The target is UPF0178 protein A2622_09365 from Bdellovibrionales.

Target sequence: MIQIYIDADACPVKEETYKVAARYQIKTYVVANQYQKVPLDSLVEMKVVSNDFDATDDWIVSQVTNRDIVITTDILLAERCVNKQARVISPKGTEFTEDNIGSAVSNRELMQNLRYTGDVRGGPAAMDKKARSQFLGKLDQVIQSLKKK

Starting binder, a nanobody: QVQLVESGGGSVQAGGSLRLSCAASGSISNLRGMAWFRQAPGKGREGVAVIHKSPTYNDAVKGRFTISQDNAKNTLYLQMNSLKPEDTAMYYCAAVGPKGKGGRKLDESSYEYWGQGTQVTVSS

Modelled complex:
């Protein structure tokens, strides 16, 4: 049984994920330290975790299996999930794998965890249409791959 | 070995604004989060705002303060609007290392690295 876990504190592709997950009837957890409004759908569940630094990451890692998909920009969370053989996709549609995760961790910049910007600064919060389309295609591909097992 | 240097403090009248800056240098690639704390005279040090993937604010400053960053300068900012006399304090920049100490985002015991502080004084 495939389940999707969204690291939702700064995820720009929640709506895209809901659309694909609904097509495949896949249970989706939206995980954050503050409540976020989610669709009224029995397959979408809001999981609010404590306000501790590792609370989101620890909960997701405690739940995922090698049948599951994690959506995150957090390279350290991605590494922990890849080590449990879960499929991990960034919002830009790239997949973290055993082959690439070591290099990603080694090259991680300070700004990976500090790339969030306030409204006034106009940071990298928005994604263009191409990036969203790449994400949709990658998520669909990963789901189809997992269903063949 | 991380150095944090705050600037931008000063005196302002109630209702005014200030922007604090914190320049980070040294072994900064492994930091997991950065925050602003403040300490009023005779009081403990309290968390003001933290950025870890997304911002978290103390209830006392929500809607008035905004935490942000400039990736090109490795600098953390705190935009402080609608300042009140009770915002008067020494403001500190703080950061969490790769493993951190565990714990809550606004708890000072979670933070490994600290700046020297910059004074903010708000007169009535």
């Amino acid at each position: 049984m495939i389940q999707i876990y969204i690291d939702a504190d700064a995820c720009p592709v929640k709506e895209e994920t809901y659309k694909v997950a609904a097509r495949y009837q896949i249970k989706t957890y939206v995980v954050a330290n503050q409540y976020q409004k989610v669709p009224l759908d029995s397959l979408v569940e809001m999981k609010v975790v404590s306000n501790d630094f590792d609370a989101t990451d620890d909960w997701i890692v405690s739940q995922v299996t090698n049948r599951d998909i994690v959506i995150t920009t957090d390279i350290l969370l991605a590494e922990r999930c890849v080590n449990k053989q879960a499929r991990v996709i960034s919002p830009k549609g790239t997949e973290f794998t055993e082959d690439n995760i070591g290099s990603a961790v080694s090259n991680r910049e300070l700004m990976q965890n500090l790339r969030y910007t306030g409204d006034v600064r106009g940071g990298p919060a928005a994604m263009d249409k191409k990036a969203r389309s790449q994400f949709l295609g990658k998520l669909d591909q990963v789901i189809q791959s997992l269903k063949k097992k | 070995q991380v150095q944090l240097v705050e600037s931008g403090g000063g005196s302002v009248q109630a209702g005014g604004s200030l922007r604090l800056s914190c320049a980070a240098s040294g072994s900064i690639s492994n930091l997991r989060g950065m925050a602003w704390f403040r300490q009023a005279p005779g009081k403990g040090r309290e968390g003001v705002a933290v950025i870890h993937k997304s911002p978290t604010y103390n209830d006392a400053v929500k809607g008035r303060f905004t935490i942000s960053q400039d990736n090109a300068k490795n600098t953390l900012y705190l935009q402080m609007n609608s300042l009140k006399p009770e915002d008067t304090a020494m403001y500190y920049c703080a950061a969490v290392g790769p493993k951190g100490k565990g714990g809550r985002k606004l708890d000072e015991s979670s933070y490994e690295y600290w700046g020297q502080g910059t004074q903010v004084t708000v007169s009535s």

Every structure here is modelled, and every effect on binding comes from a computed interface score rather than an experiment.

## P55V

Under the P55V variant, interaction with the target is predicted to be unaffected. The edit sits in CDR2 of the starting design, which serves as the first baseline; residues are numbered sequentially along each chain. P55 has no lasting contact with the target, and neither does V55. Exchanging one small nonpolar side chain for another probably matters little where nothing is being gripped. The baseline stays as it is.

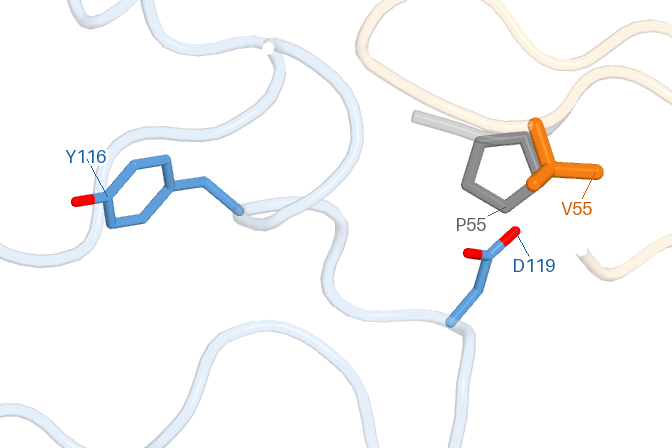
Close-up of P55V, with the old side chain in gray, the new one in orange and target residues Y116 and D119 in blue. In every panel, a dashed line is a polar contact in that particular model; the text counts only contacts that most of the models share.

## I28L/V96T/K105D

Here I28L/V96T/K105D is predicted to lower binding, so the baseline is kept. In the baseline, I28 in CDR1 rests against the target's L110, while V96 in CDR3 covers the target's F53. K105, also in CDR3, pairs backbone to backbone with N51 and lies along N51, D52 and F53. The model gives no dependable placement for the new side chains. One likely problem is K105D, which brings a negative charge close to the target's D52, but the three edits can't be separated.

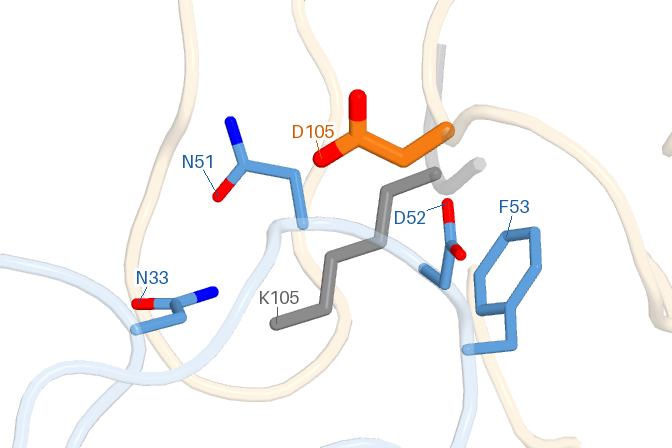
Close-up of K105D, with target residues N33, N51, D52 and F53.

## S29H/I51L/K53Y

Let's talk about S29H/I51L/K53Y. It is expected to hurt binding to the target, and the baseline doesn't move. S29 in CDR1 only grazes R108, E109 and L110, and I51 in CDR2 sits on L114. K53, also in CDR2, has more at stake: it forms salt bridges with the target's D7, D57 and D74. Tyrosine can't supply that positive charge, which may explain much of the loss. The edits arrive together, though, and the new contacts are too uncertain to read.

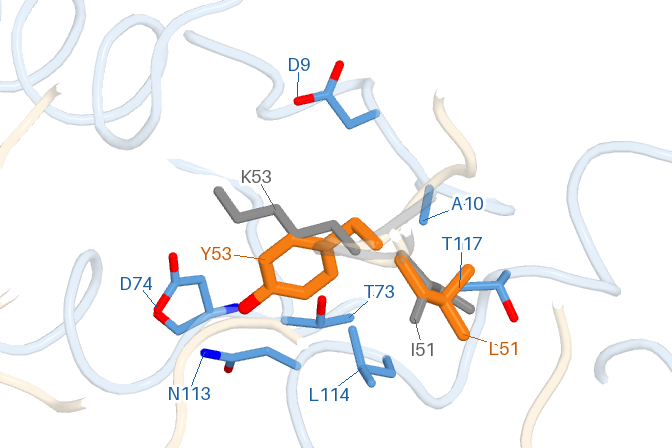
Close-up of K53Y and I51L, with target residues D9, A10, T73, D74, N113, L114 and T117.

## I51F

With I51F, the overall complex seems just as tightly bound in the model. I51 packs against the target's L114; the larger F51 keeps that contact and adds M111. Elsewhere, the binder's R104 loses its salt bridge with the target's D52. The extra hydrophobic contact may roughly offset the lost charge pair, though that is only an inference. The baseline keeps I51.

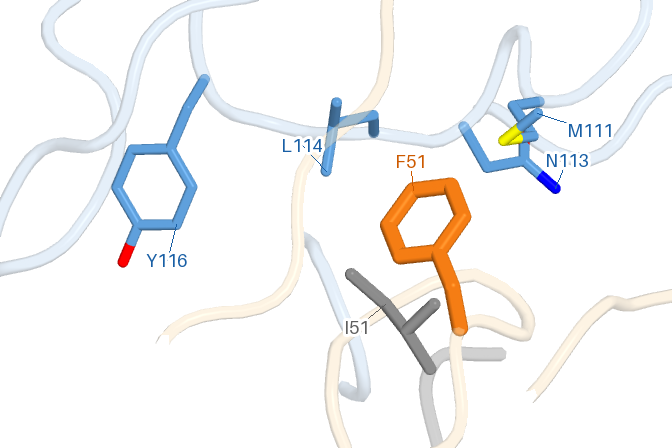
Close-up of I51F, with target residues M111, N113, L114 and Y116.

## I51M/S54V/G103R

The I51M/S54V/G103R mutant should, by prediction, bind the target just as the baseline does. M51 keeps the packing on L114. In CDR2, V54 settles on the target's D9, which S54 only brushes. In CDR3, R103 retains the backbone pairing with F53 and adds contact with D52, a sensible partner for a positive side chain. Against these gains, the binder's K105 loses its backbone pairing and its packing with N51. The gains and losses may cancel, and none of the three edits is carried forward.

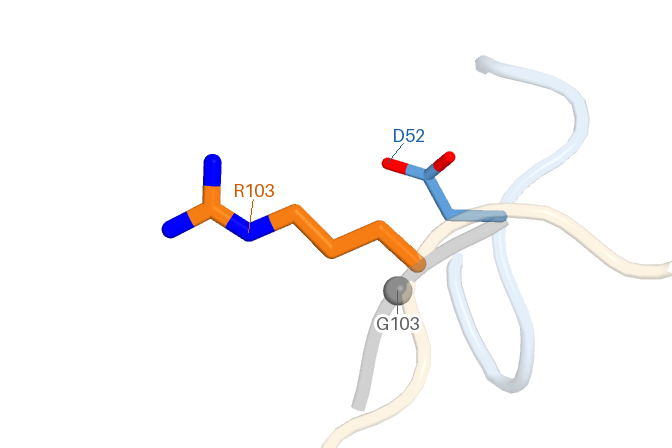
Close-up of G103R, with target residue D52.

## I51V/S54N

Under the I51V/S54N variant, interaction with the target is again predicted to be unaffected. V51 is smaller than isoleucine but still packs on L114. N54 touches D9 and T117 only lightly, much as S54 touches D9. Farther away, the binder's R32 gains contact with L76, while K105 loses its backbone pairing with N51 and its packing on D52. Position 51 has now accepted F alone, and M and V in company, as long as a hydrophobic side chain meets L114. The baseline is unchanged.

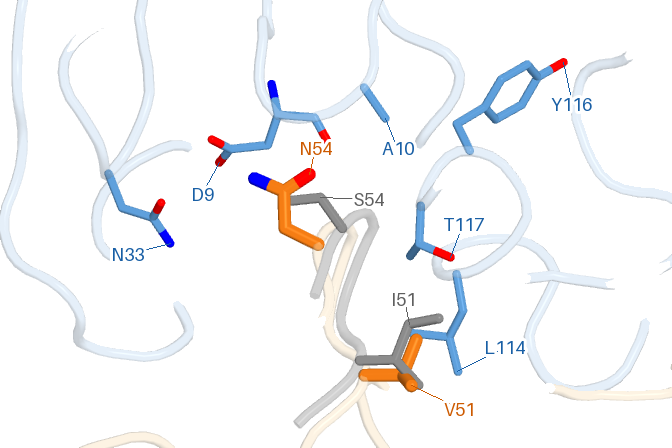
Close-up of S54N and I51V, with target residues D9, A10, N33, L114, Y116 and T117.

## G33H

Here G33H is predicted to lower binding, and as the only edit it carries the whole effect. G33 lies in CDR1 and has no lasting contact with the target, so no direct interaction is being removed. Histidine is much bulkier than glycine, and the likeliest reading is that CDR1 has no room for it here. The modelled placement of H33 isn't reliable enough to confirm that. G33 stays in the baseline.

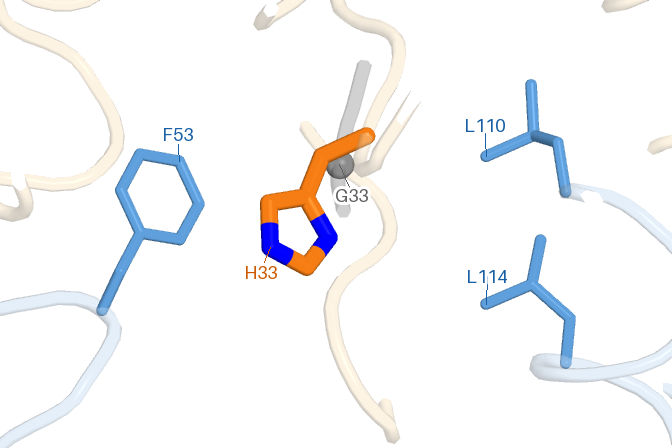
Close-up of G33H, with target residues F53, L110 and L114.

## P98F

Let's talk about P98F. It is predicted to help binding to the target, and it becomes the new baseline. P98 in CDR3 has no steady partner on the target. F98 packs against L76 and the side chain of R108, and the binder's R32 also comes to rest on the target's F53. A large aromatic ring probably pays off here because it covers target surface that proline leaves unused.

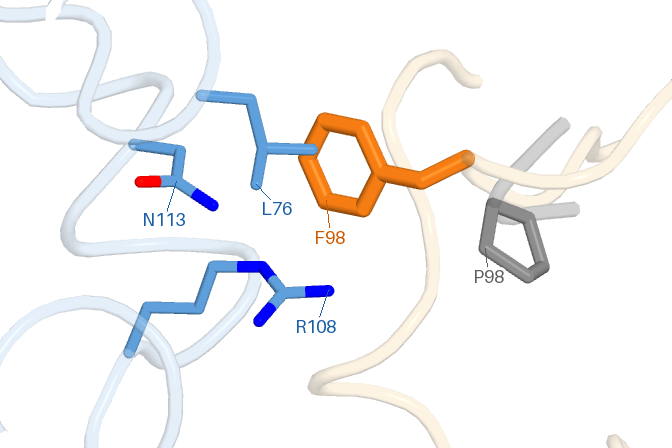
Close-up of P98F, with target residues L76, R108 and N113.

## P55H/G103P/Y111V

With P55H/G103P/Y111V, the overall complex seems far more loosely bound in the model. P55 still has no firm contact to lose. G103 pairs backbone to backbone with the target's F53, and Y111, also in CDR3, packs on that same F53. Proline lacks the backbone NH of other residues and is rigid, so it may suit this paired stretch poorly, while valine offers less surface than tyrosine. Which edit does the damage can't be told, and the baseline with F98 remains.

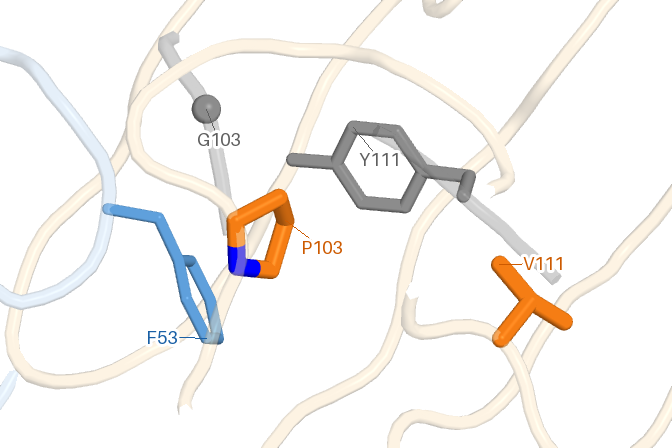
Close-up of G103P and Y111V, with target residue F53.

## G102T/Y111D

The G102T/Y111D mutant should, by prediction, bind the target much less avidly than the baseline. G102 in CDR3 only skims the target's D54, whereas Y111 packs on F53. Aspartate replaces that aromatic surface with a small, charged group, a poor match for phenylalanine and a plausible cause of the drop. T102 may contribute as well, and neither new side chain has a trustworthy placement. Nothing is carried forward.

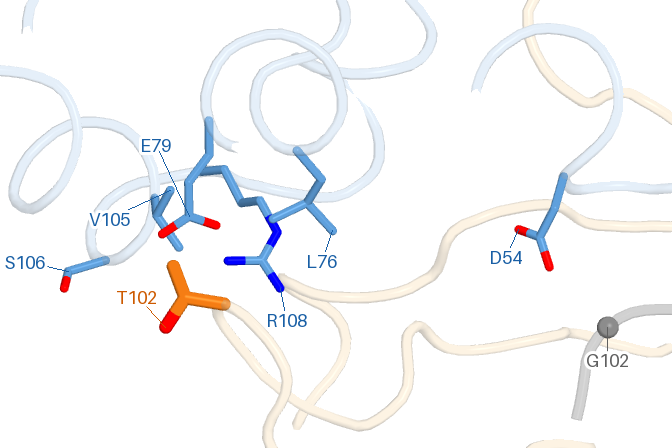
Close-up of G102T, the variant laid onto the earlier design's pose, with target residues D54, L76, E79, V105, S106 and R108.

## P55Y/Y57H/Y111S

Under the P55Y/Y57H/Y111S variant, interaction with the target is predicted to be strongly disfavoured. P55 and Y57, both in CDR2, make no lasting contact in the baseline, so the visible loss is again Y111 on the target's F53. Serine is too small and polar to replace it well. Y111 has now been changed to V, D and S, each time within a design that falls far behind, but always with other edits. That makes a consistent pattern, not proof. The baseline holds.

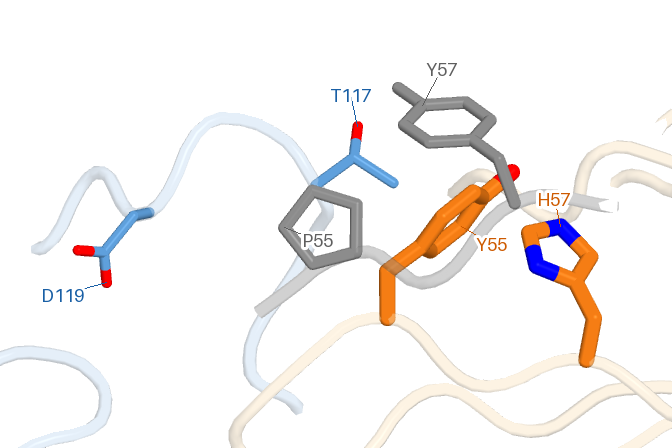
Close-up of P55Y and Y57H, with target residues T117 and D119.

## N30S

Here N30S is predicted to keep binding steady. N30 in CDR1 hydrogen-bonds to the target's R108 in the starting design, but in the current baseline it has no settled contact, and S30 has none either. Swapping one small polar residue for another at a spot without a firm partner would be expected to change little. N30 stays for now.

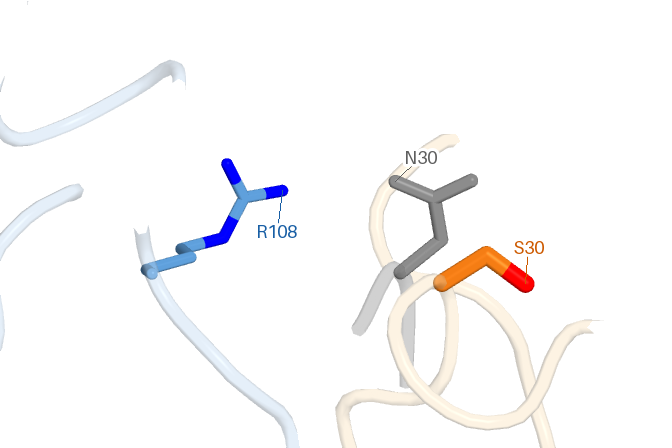
Close-up of N30S, with target residue R108.

## G103S

Let's talk about G103S. It is predicted to hurt binding to the target, and this time the edit stands alone. G103 holds a backbone pairing with the target's F53, and the model doesn't place S103 with any confidence. Size alone is a poor explanation, because the much larger R103 was tolerated earlier, alongside other edits and before F98 was present. The contacts don't settle the matter. The baseline retains glycine.

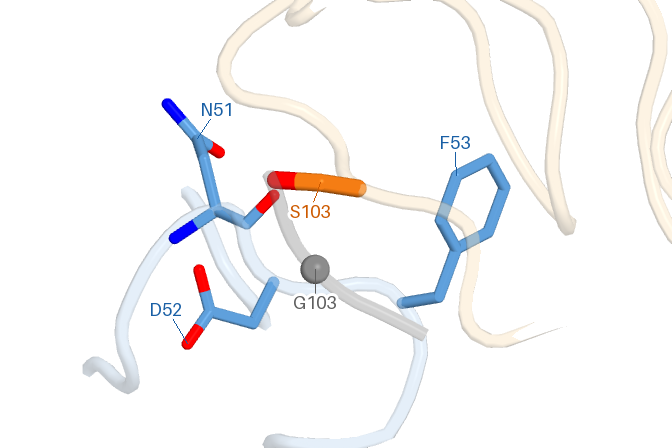
Close-up of G103S, the variant laid onto the earlier design's pose, with target residues N51, D52 and F53.

## L31N/S54R/F98L

With L31N/S54R/F98L, the overall complex seems far more loosely bound in the model. L31 in CDR1 packs on the target's L110, and asparagine is a polar substitute for it. S54 has only light contact with D9 and T117. F98 packs on L76 and R108; leucine is still hydrophobic but lacks the aromatic ring. Any of these could matter, and the shared result can't be divided among them. All three edits are dropped.

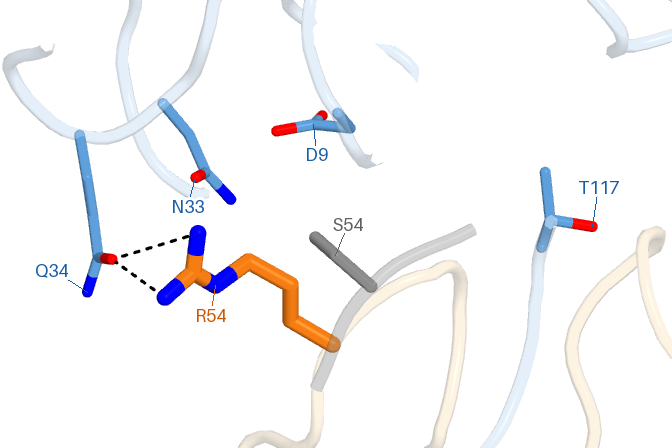
Close-up of S54R, with target residues D9, N33, Q34 and T117.

## N30S/L31P/V96I

The N30S/L31P/V96I mutant should, by prediction, bind the target more avidly than the baseline, and it takes over that role. The whole pose shifts. S30 brushes R108, E109 and Q112, P31 gives up the packing on L110, and I96 still covers F53. F98 now also reaches V105 and E109, although R32 loses F53 and the framework residue Q69 loses L114. The wider contact around F98 may be the main benefit. N30S alone changed nothing earlier, so the gain probably needs L31P, V96I or the combination.

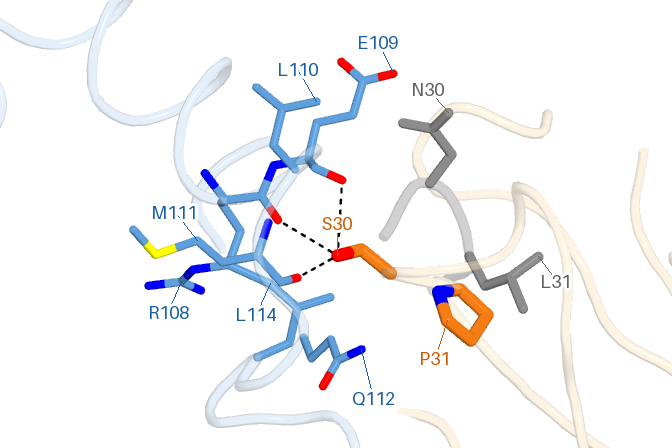
Close-up of N30S and L31P, the old binder laid onto the new pose, with target residues R108, E109, L110, M111, Q112 and L114.

## S29D/V50E/K53R

Under the S29D/V50E/K53R variant, interaction with the target is predicted to be strongly disfavoured. K53 forms salt bridges with D7, D57 and D74, and arginine keeps its positive charge, so lost charge at 53 can't be the explanation. S29D and V50E each add a negative charge: S29 lies near E109 and Q112, V50 near F53. On a target face this rich in acids, that may be costly, though the edits aren't separated. The baseline is retained.

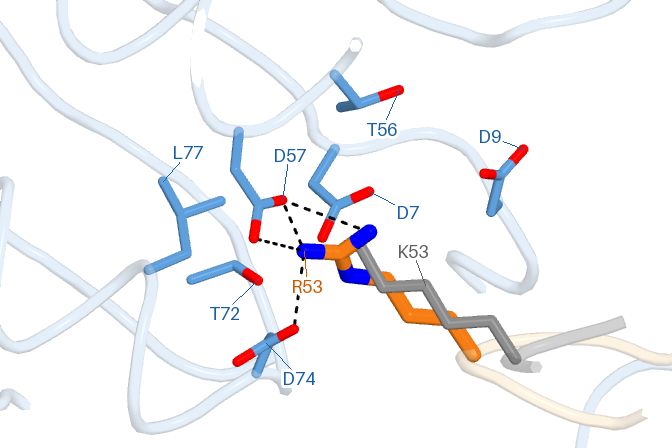
Close-up of K53R, with target residues D7, D9, T56, D57, T72, D74 and L77.

## T56G/R104N

Here T56G/R104N is predicted to raise binding, and both edits enter the baseline. T56 in CDR2 only grazes N33 and N51, and G56 has no steady contact. In CDR3, R104 gives up its salt bridge with the target's D52, and N104 instead hydrogen-bonds to D52 through its own backbone. The pose shifts again, and R32 regains its packing on F53. The smaller side chains may allow a closer fit, but the contacts can't say which edit matters more.

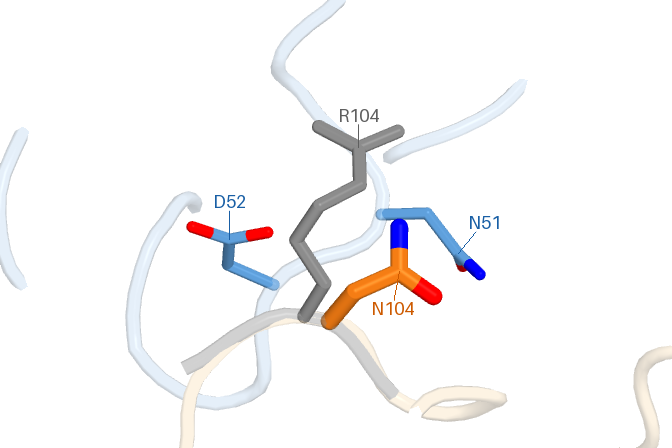
Close-up of R104N, with target residues N51 and D52.

## L106V

Let's talk about L106V. It is predicted to hurt binding to the target badly, despite being a single, conservative edit. L106 in CDR3 barely meets the target's N51, so little direct contact is at risk. Valine is slightly smaller, and L106 may help support the loop from within, but the contacts don't show this. The baseline keeps L106.

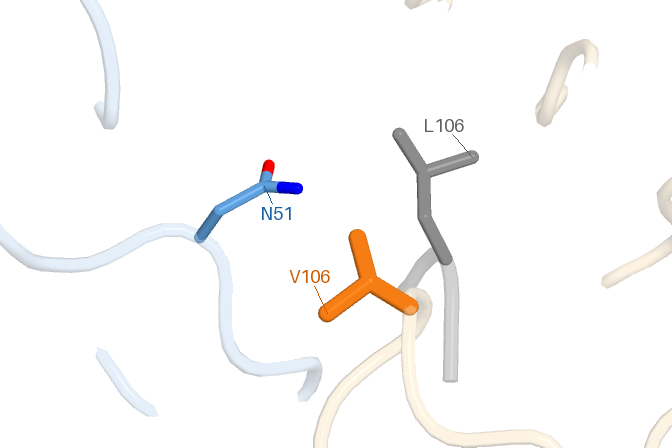
Close-up of L106V, the variant laid onto the earlier design's pose, with target residue N51.

## The final design

The best design overall is the one that gained T56G/R104N, carrying N30S, L31P, T56G, V96I, P98F and R104N relative to the start. It is predicted to bind far better than the starting design, with moderate confidence in its modelled interface.

Final binder sequence: QVQLVESGGGSVQAGGSLRLSCAASGSISSPRGMAWFRQAPGKGREGVAVIHKSPGYNDAVKGRFTISQDNAKNTLYLQMNSLKPEDTAMYYCAAIGFKGKGGNKLDESSYEYWGQGTQVTVSS

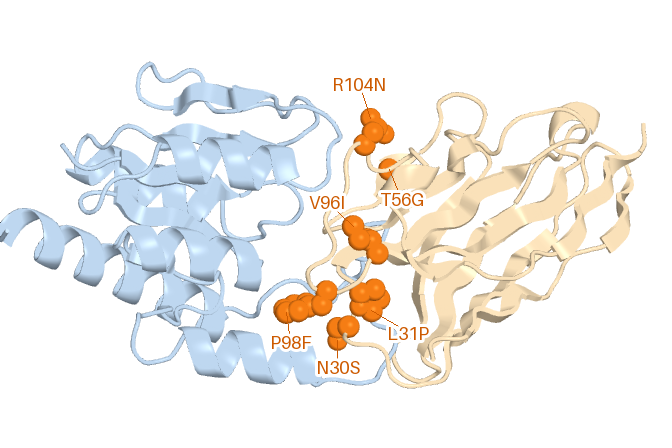
The whole final complex, target in pale blue and binder in pale orange, with side chains that differ from the start as orange spheres.

## What this target wants from a binder

The predictions favor a large aromatic residue at 98, where F98 ends up against I75, L76, V105, R108 and E109 of the target. P98F is the clearest single gain.

The target's F53 is the other centre of the interface. I96, Y111, R32, H52, K105 and S110 all pack on it in the final model. A hydrophobic residue suits 96, and tyrosine looks worth keeping at 111, though its replacements were never tested alone.

K53 faces the acidic D7, D9, D57 and D74. Lysine is the safe choice: tyrosine and arginine both appear in losing designs, always with other edits. R32 similarly pairs with D54. New negative charges are best avoided on this face, since every design that added one fell behind, again always in company.

Position 51 needs a hydrophobic side chain but is flexible about which. Position 55 accepts valine, while histidine and tyrosine there remain unresolved. At 104, the arginine's salt bridge is dispensable.

Finally, the predictions favor leaving G33, G103 and L106 alone. G33H, G103S and L106V each lose as single edits, though these residues' own side chains offer the target little or nothing. A residue can matter without gripping the target itself.